# Editing an antibody against a helix-turn-helix regulator

The target was a helix-turn-helix transcriptional regulator from Morganellaceae, possibly a single domain of it.

Target sequence: MMNPSIANNSLSTSLFKTIEQVNYNDTRYILIDMKKITQLIGMTDKWVYSLIQKQAFPKPIKMGRSSRWRLSDIEQWIDGQASAD

Starting antibody Fv: VH: EVQLVESGPALVKPTQTLTLTCSFSGFSENPLVDVFSWIRQPPGKALEWLALILTIGFNEYITYSSSLKTRLTISKDTSKSQVVLTMTNMDPVDTATYYCARGHLRLTTRTFYLDLWGRGTLVTVSS VL: QPVLTQPPSASGTPGQRVTISCSGSSSNIGDYAVSWYQQVPGTAPKLLIYGNDKRSSGVPDRFSGSKSATSASLAISGLQSEDEADYYCAAADYSGTFHYVFGGGTKLTVL

Backbone model:
């Protein structure tokens, strides 16, 4: 049984570590899967798939039976979800 | 229009815990991403960043000033439209105006900034 | 010492151009965009510049920002008496943990 505060600390360090790991300046070549997307944005895969069906999410790159996304496309999408003002 | 209002005690005694509340309003929708931060400024001195809380979906990402991290806790209660800062073991050197601010993070351009500031609240720590 | 270094003061006469420097490191200004804040005495800080060179809404075009390597500069052309204020640079910093850093501030006097 997980302590909620332990889980929250893991998620907060995960995002900032992801920012650090992409200091290579070219996230166009880093591919991530749905599991990583849901970890980054704190939403379920069902929620993300509903956006894909509405054409409101970056289109995946099909790699056989699996889907991948460019990290740069996900970053751009996240930036577009922030408050406009 | 987003508005931020800080509230809390104007006077605290040494060793007490300070609790400050930032009430935010004017959001036209529930954004997937938001950022709130606390900053303080002792009288006549420079701005000092204290903490931020970044929300993406149901994830919260929190970071603190390294020199003060053992004394600080930031939290957000979306149902109350509040961001709360606590600071333990107050000392007269902690006398300052405390500001709440709304921020933005842009991952693609590695940009973080605070575009809306509350008016601030002066907290005096007595001797 | 502040992580970001600014001159403690600057001055100019009305109509002149003044610049305020901000010196940082690879972990902050080198990797992250710079913002500038104006604080008129007795008031809360106000965002002037974000993203190195982008003006916040309502900021006159005589304010401009730039960045080169680990340093940044705020320029104010056509100096006016109401520009007398404190100016702070700021940027994110990742040197172990992600955090935000301010410069020590520059008091601008309009002579």
């Amino acid at each position: 049984m997980m302590n909620p505060s332990i889980a929250n600390n893991s998620l907060s360090t995960s995002l900032f570590k992801t920012i650090e790991q992409v200091n290579y300046n070219d996230t166009r070549y880093i591919l991530i899967d749905m599991k990583k997307i849901t970890q980054l944005i704190g939403m379920t895969d069902k929620w993300v798939y509903s956006l894909i069906q509405k054409q409101a999410f970056p289109k995946p790159i099909k790699m056989g039976r699996s889907s991948r996304w460019r990290l740069s496309d996900i970053e751009q999408w996240i930036d577009g979800q922030a408050s406009a003002d | 229009e987003v508005q931020l209002v800080e509230s809390g005690p104007a006077l605290v005694k040494p060793t007490q815990t300070l609790t400050l509340t930032c009430s935010f309003s004017g959001f036209s929708e529930n954004p997937l991403v938001d950022v709130f931060s606390w900053i303080r400024q002792p009288p006549g001195k420079a701005l000092e960043w204290l903490a931020l809380i970044l929300t993406i979906g149901f994830n919260e990402y929190i970071t603190y000033s390294s020199s003060l991290k053992t004394r600080l806790t930031i939290s957000k209660d979306t149902s109350k439209s509040q961001v709360v800062l606590t600071m333990t073991n107050m000392d007269p050197v902690d006398t300052a105006t405390y500001y709440c601010a709304r921020g933005h993070l842009r991952l693609t351009t590695r940009t973080f900034y605070l575009d809306l500031w509350g008016r601030g609240t002066l907290v005096t720590v007595s001797s | 010492q502040p992580v970001l270094t600014q001159p403690p003061s600057a001055s100019g006469t009305p109509g002149q151009r003044v610049t305020i420097s901000c010196s940082g490191s690879s972990s902050n200004i080198g990797d992250y965009a710079v913002s500038w804040y104006q604080q008129v005495p007795g008031t809360a800080p106000k965002l002037l510049i974000y993203g190195n060179d982008k003006r916040s809404s309502g900021v006159p075009d005589r304010f401009s920002g730039s960045k080169s390597a680990t340093s940044a500069s705020l320029a104010i052309s056509g100096l006016q008496s109401e520009d007398e204020a404190d100016y702070y640079c700021a940027a994110a910093d990742y040197s172990g943990t992600f955090h935000y850093v301010f410069g020590g501030g520059t008091k601008l006097t309009v002579l």

H: and L: mark the antibody's heavy and light chains, and unprefixed residues belong to the target. Numbering is sequential along each chain. All structures and outcomes were computed, not measured.

At the start, CDR-H1 lay against Met43, Trp47, Trp77 and Gln81, while CDR-H2 followed the backbone from Gln39 to Gly42. CDR-H3 met the helix bearing Glu75 and Asp79, and CDR-L3 touched Phe16 and Glu20.

## 1. H:Leu32Phe

Evaluating H:Leu32Phe suggested better predicted binding. In CDR-H1, leucine had packed against Met43, Trp47, Trp77 and Gln81. Phenylalanine kept these neighbours and reached Ile41, plausibly because its broad ring suited this largely hydrophobic, aromatic patch. The pose shifted, with H:Arg106 gaining a hydrogen bond to the Ser83 backbone and H:Gly57 losing one to Ile41. This became the best design so far.

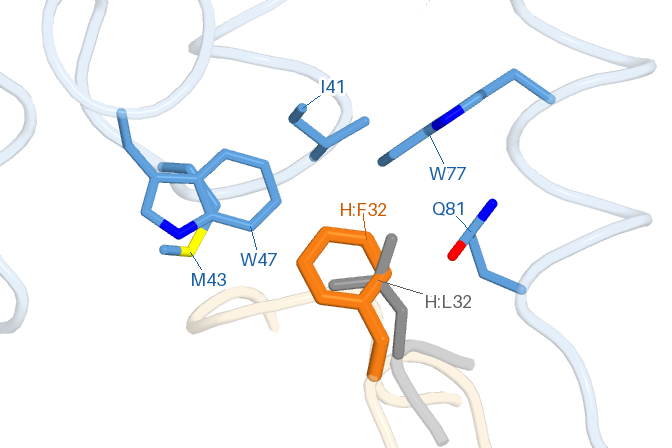
H:Leu32Phe beside Ile41, Met43, Trp47, Trp77 and Gln81, with the old side chain gray, the new one orange and target residues blue. Throughout, dashed lines are the polar contacts of just the one model drawn; only those that persist from model to model count as bonds in the text.

## 2. H:Ile56Leu, H:Thr108Met and L:Tyr32Phe

For H:Ile56Leu, H:Thr108Met and L:Tyr32Phe together, the model expected binding to hold. In CDR-H2, H:Leu56 added Ile78 to its Ile41 contact. In CDR-H3, H:Met108 reached Ser72 but, lacking threonine's hydroxyl, held Asp79 only through its backbone. In CDR-L1, L:Phe32 lost tyrosine's contact with Phe16. Gains and losses may have cancelled, and the edits were set aside.

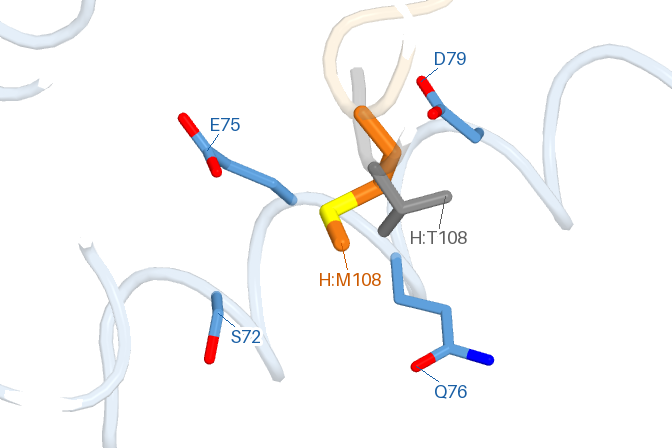
H:Thr108Met with Ser72, Glu75, Gln76 and Asp79.

## 3. H:Phe32Ser, L:Ser56Pro and L:Tyr94Thr

With H:Phe32Ser, L:Ser56Pro and L:Tyr94Thr, predicted binding dropped sharply. Serine left the hydrophobic patch uncovered and only grazed Gln81. Position L:56 in CDR-L2 had no stable contact either way, while L:94 in CDR-L3 lost Lys17, and the pose moved. The missing phenylalanine was the likeliest cause, though this discarded candidate could not isolate it.

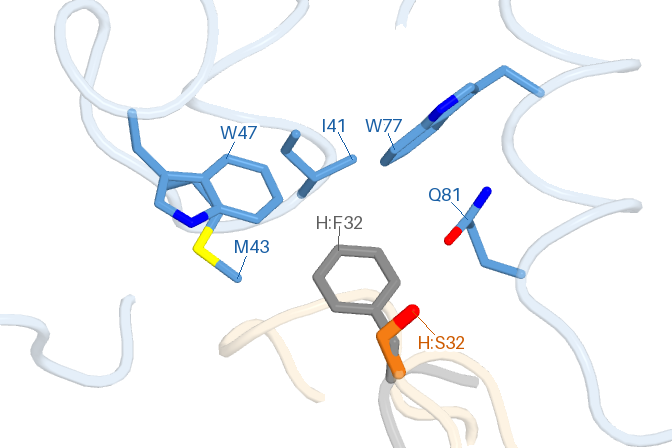
H:Phe32Ser with Ile41, Met43, Trp47, Trp77 and Gln81.

## 4. H:Ile56Leu

H:Ile56Leu came next, alone, and predicted affinity was maintained. Isoleucine had touched only Ile41, whereas leucine, branching farther from the backbone, also reached Leu15 and Ile78. However, H:Leu107 lost Leu15 and L:Tyr32 lost Phe16, so packing was apparently just redistributed. The edit was not kept.

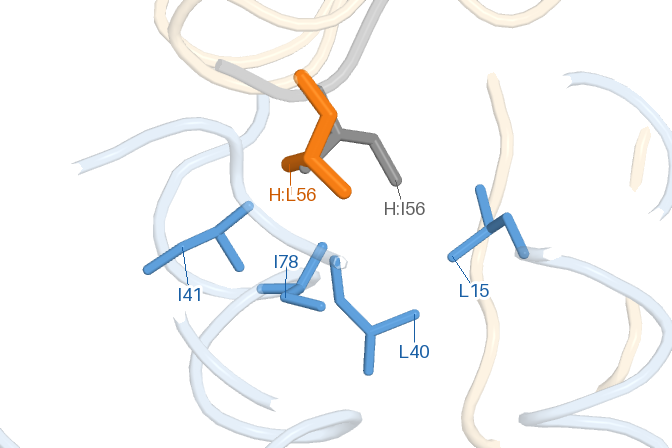
H:Ile56Leu with Leu15, Leu40, Ile41 and Ile78.

## 5. H:Ile56Leu, L:Asp31Ser and L:Tyr94Thr

Assessing H:Ile56Leu, L:Asp31Ser and L:Tyr94Thr suggested better predicted binding. H:Leu56 again added Ile78, and L:94 exchanged Lys17 for Glu20. Position L:31 in CDR-L1 made no lasting contact before or after, although removing its negative charge might suit a target surface carrying Glu20.

The pose shifted, bringing H:Tyr61 and H:Thr63 against Phe16 while breaking a salt bridge between H:Arg110 and Glu20. Since H:Ile56Leu alone had been neutral, the light-chain edits probably contributed, but neither was isolated. All three entered the best design so far.

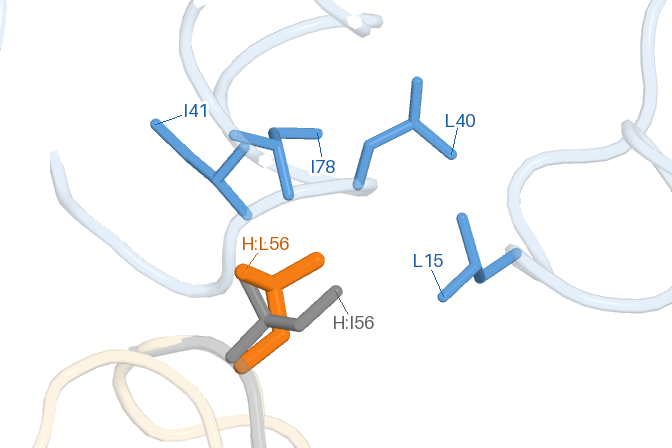
H:Ile56Leu with Leu15, Leu40, Ile41 and Ile78.

## 6. H:Phe58Arg

For H:Phe58Arg, the model expected little change in binding. Both side chains packed against Met43, while the backbone hydrogen bond from this CDR-H2 position moved from Gly42 to Ile41. Backbone pairing needs no particular side chain, which may explain why a charge was tolerated. Phenylalanine stayed.

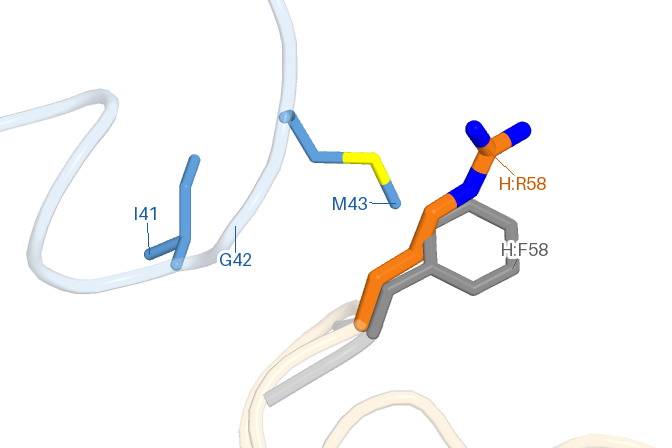
H:Phe58Arg with Ile41, Gly42 and Met43.

## 7. H:Leu56Ile, H:Leu107Met and L:Thr94Tyr

With H:Leu56Ile, H:Leu107Met and L:Thr94Tyr, modelled binding dropped. H:Ile56 lost Ile78, and H:Met107 in CDR-H3 gave up leucine's contacts with Leu15 and Ile19. L:Tyr94 gained Phe16. Thinner hydrophobic packing by the heavy chain was a plausible cause, though no single edit could be blamed. None was retained.

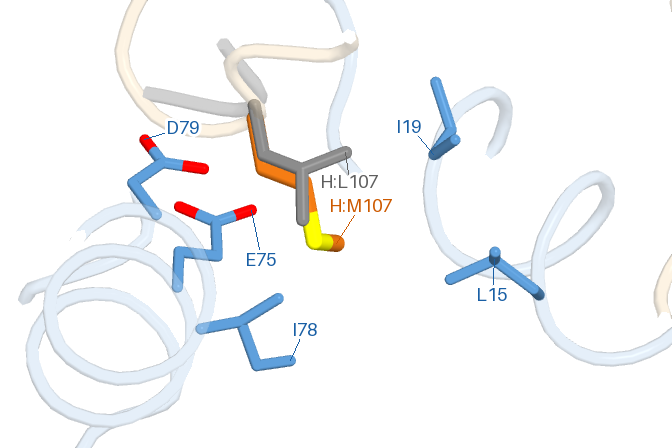
H:Leu107Met with Leu15, Ile19, Glu75, Ile78 and Asp79.

## 8. H:Asn59Phe

The next edit was H:Asn59Phe, and predicted affinity worsened. This CDR-H2 asparagine had hydrogen-bonded to the backbone of Gln39 and Leu40, near a helix end. Phenylalanine packed against Pro4, Leu11, Gln39 and Gly42 but could not supply those bonds. The extra packing apparently failed to compensate, so asparagine remained.

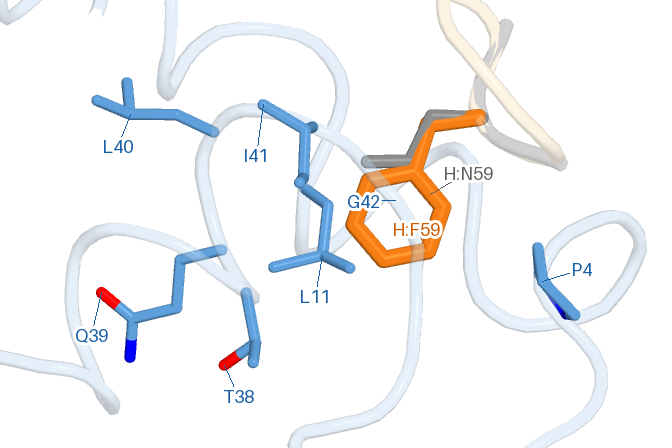
H:Asn59Phe with Pro4, Leu11 and the stretch from Thr38 to Gly42.

## 9. H:Tyr61Gln

Evaluating H:Tyr61Gln suggested essentially unchanged predicted binding. Both residues at this CDR-H2 position packed against Ser14, Leu15 and Phe16. Tyrosine had bonded to the backbone of Gln39 and Leu40, whereas glutamine bonded to Ser14 and the backbone of Leu15 and Phe16. One polar network seemingly substituted for another, and tyrosine was kept.

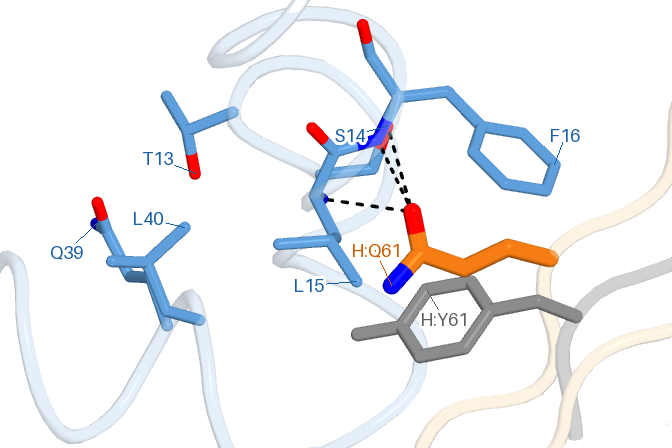
H:Tyr61Gln with Ser14, Leu15, Phe16, Gln39 and Leu40.

## 10. H:Phe58Asn, H:Thr108Ser and L:Thr94Tyr

For H:Phe58Asn, H:Thr108Ser and L:Thr94Tyr, the model expected binding to hold. H:Asn58 still touched Met43 and bonded to the backbone of Ile41 and Gly42. H:Ser108 lost packing against Tyr24, Glu75 and Gln76, but its hydroxyl and backbone still held Asp79. L:94 traded Glu20 for Asn23. The preserved hydrogen bonds may have cushioned the changes, which were not carried forward.

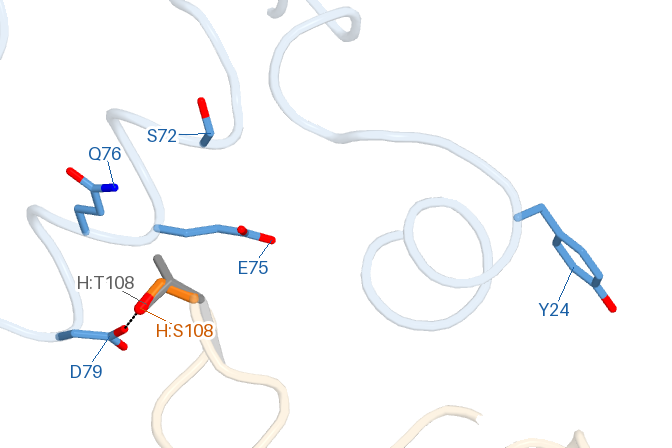
H:Thr108Ser with Tyr24, Glu75, Gln76 and Asp79.

## 11. H:Phe32Ser

When H:Phe32Ser was tried alone, modelled binding dropped. Serine retained only Gln81, leaving Ile41, Met43, Trp47 and Trp77. Neighbouring H:Val33 lost Gln81, and H:Asn59 and H:Arg106 each lost a hydrogen bond to the target's backbone. The ring therefore seemed to steady contacts beyond its own, and it stayed.

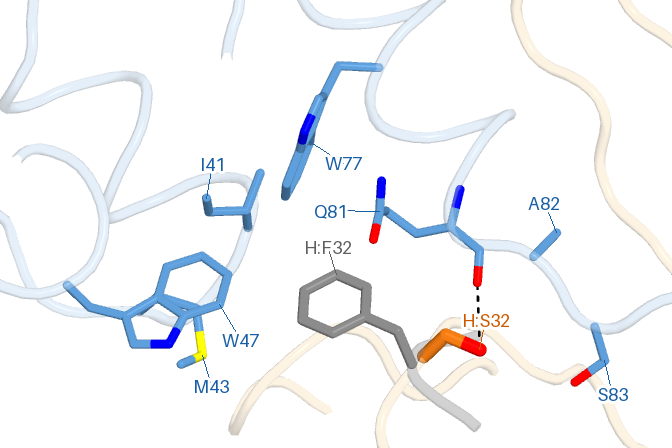
H:Phe32Ser with Ile41, Met43, Trp47, Trp77 and Gln81.

## 12. H:Tyr113His

H:Tyr113His followed, and predicted affinity was maintained. Either ring at this CDR-H3 position only brushed the terminal Asp85, which L:Tyr50 now also touched. Such a peripheral contact probably offered little to gain or lose. The edit was set aside.

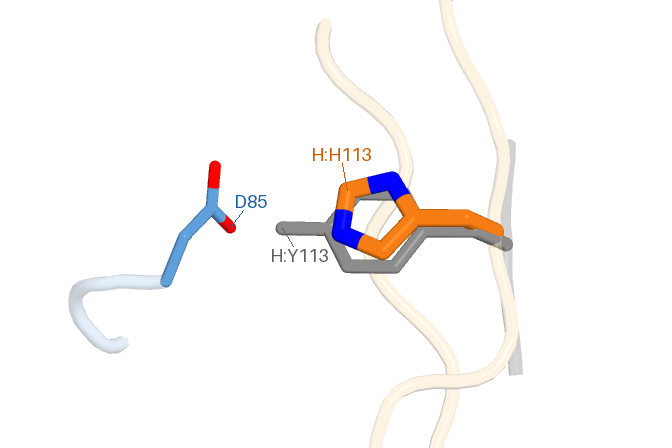
H:Tyr113His beside Asp85.

## 13. H:Phe32Ile

Assessing H:Phe32Ile suggested poorer predicted binding. Isoleucine kept Trp47, Trp77 and Gln81 but lost Ile41 and Met43. Hydrophobicity alone appeared insufficient, as the smaller, branched side chain did not span the patch. Phenylalanine was retained.

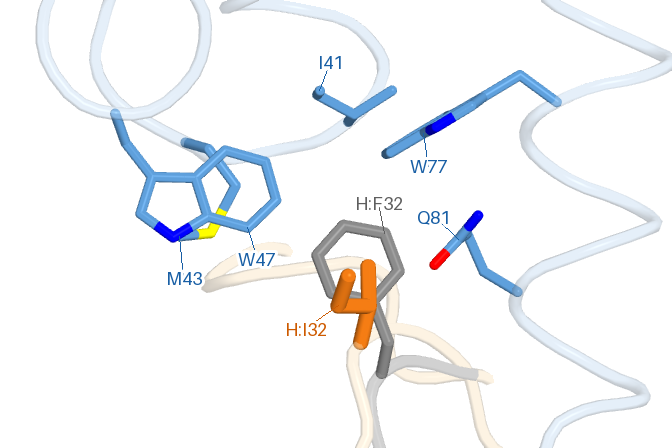
H:Phe32Ile with Ile41, Met43, Trp47, Trp77 and Gln81.

## 14. H:Gly57Glu

For H:Gly57Glu, the model expected binding to fall steeply. In the best design so far, this CDR-H2 glycine formed a backbone hydrogen bond with Ile41. The glutamate variant could not be placed reliably, so its contacts were unknown. A side chain might have crowded the target or disrupted a turn requiring glycine's flexibility. Glycine stayed.

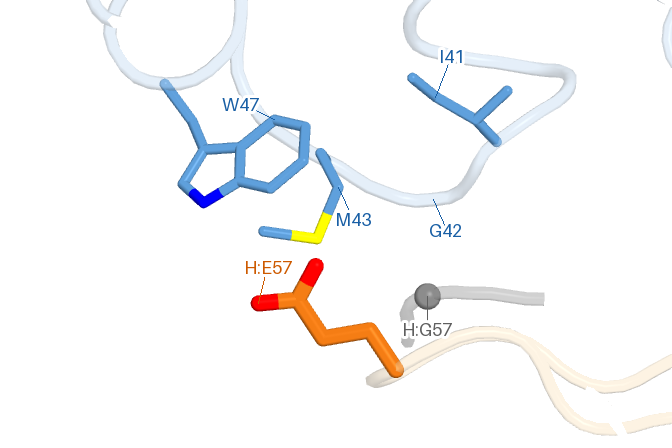
H:Gly57Glu laid onto the earlier design's pose, with Ile41, Gly42, Met43 and Trp47.

## 15. H:Phe32Glu

With H:Phe32Glu, modelled binding dropped sharply. Like serine, glutamate kept only Gln81 from phenylalanine's contacts, but the predicted loss exceeded that for serine alone. Placing a carboxylate beside hydrophobic residues probably added a cost to the lost packing. The edit was discarded.

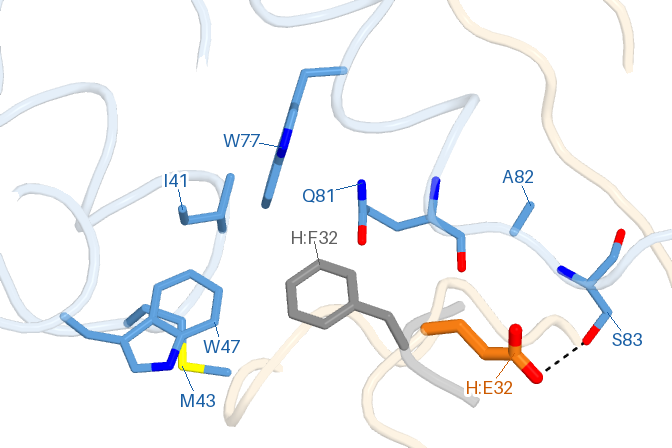
H:Phe32Glu with Ile41, Met43, Trp47, Trp77 and Gln81.

## 16. H:Arg110Tyr

The next candidate carried H:Arg110Tyr, and predicted affinity worsened. This CDR-H3 arginine had formed a salt bridge with Glu75, bonded to the Val22 backbone and packed against Tyr24. Tyrosine merely grazed Asn23, and the pose shifted. Arginine's reach and positive charge apparently suited this acidic spot, and it remained.

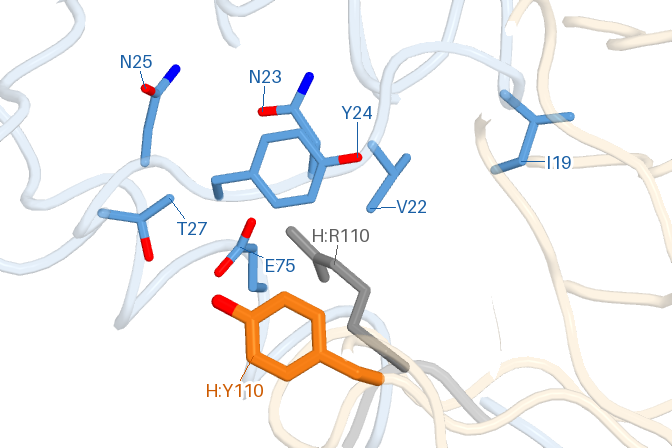
H:Arg110Tyr with Val22, Asn23, Tyr24 and Glu75.

## 17. H:Leu105Glu

Evaluating H:Leu105Glu suggested poorer predicted binding. This CDR-H3 leucine had only lightly touched Leu15, Ile19 and Asp79, and glutamate brushed just Asp79. Yet H:Arg106 lost its bond to Ser83, H:Leu107 lost Leu15 and H:Arg110 lost its salt bridge with Glu75. A negative charge near Asp79 may have unsettled the loop. Leucine was kept.

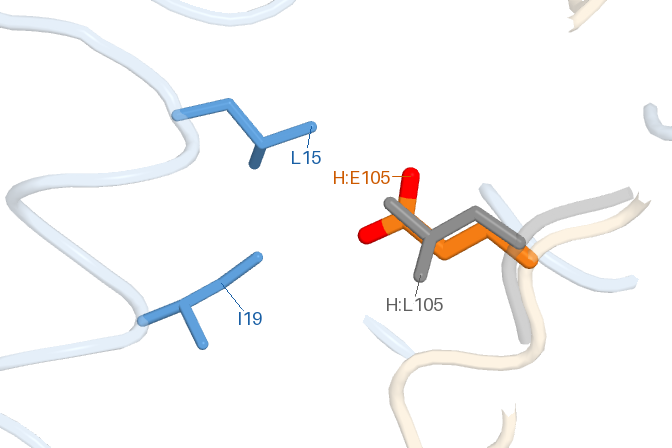
H:Leu105Glu with Leu15 and Ile19.

## 18. L:Tyr32Phe

For L:Tyr32Phe, the model expected binding to rise. Both rings packed against Ile19, so the direct contact did not explain the gain. Nearby, L:Ser26 gained a backbone hydrogen bond with Tyr24, and L:Ser31 bonded to Asn23. Removing the hydroxyl perhaps let CDR-L1 settle closer. The same edit had been part of neutral candidate 2, but with other edits and before L:Ser31 was present. This time it was kept.

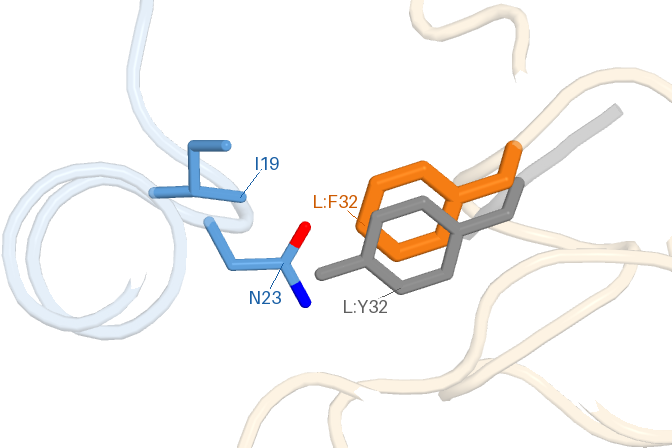
L:Tyr32Phe with Ile19 and Asn23.

## The resulting design

Candidate 18 was the overall best, carrying H:Leu32Phe, H:Ile56Leu, L:Asp31Ser, L:Tyr32Phe and L:Tyr94Thr. Its predicted binding was far better than the starting antibody's, and its interface was modelled with confidence.

Final sequence: VH: EVQLVESGPALVKPTQTLTLTCSFSGFSENPFVDVFSWIRQPPGKALEWLALILTLGFNEYITYSSSLKTRLTISKDTSKSQVVLTMTNMDPVDTATYYCARGHLRLTTRTFYLDLWGRGTLVTVSS VL: QPVLTQPPSASGTPGQRVTISCSGSSSNIGSFAVSWYQQVPGTAPKLLIYGNDKRSSGVPDRFSGSKSATSASLAISGLQSEDEADYYCAAADTSGTFHYVFGGGTKLTVL

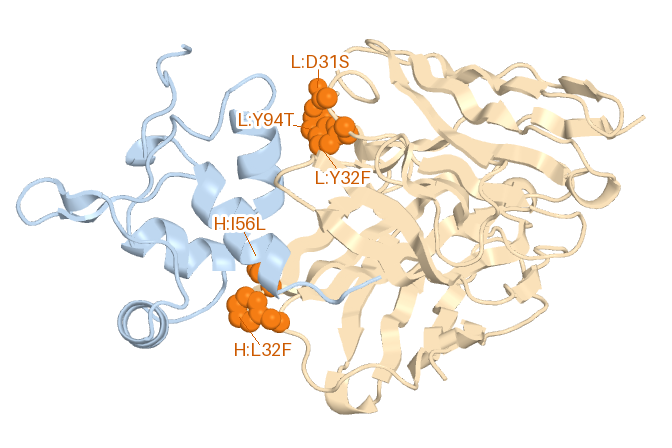
The final complex, with the target pale blue, the antibody pale orange and side chains that differ from the start as orange spheres.

## What this target wants from a binder

The predictions favored a large aromatic side chain at H:32, covering Met43, Trp47, Trp77 and Gln81. Phenylalanine outperformed leucine, isoleucine, serine and glutamate. A second hydrophobic surface, around Leu15, Phe16, Ile19 and Ile78, was served by H:Leu56, H:Leu107, L:Phe32 and L:Phe98, although the leucines' individual importance remained uncertain.

Along the backbone from Gln39 to Gly42, the predictions favored glycine at H:57 and a hydrogen-bonding side chain such as asparagine at H:59. Near the acidic helix, they favored H:Arg110 facing Glu75, with H:Leu107 and H:Thr108 bonding to Asp79. The small polar residues L:Ser31 and L:Thr94 ended up bonding to Asn23, though neither was tested alone. Positions H:58, H:61 and H:113 tolerated the replacements tried.

The changes to avoid, according to these predictions, were shrinking H:32, trading the polar contacts of H:59 or H:110 for aromatic bulk, and placing glutamate at H:32, H:57 or H:105.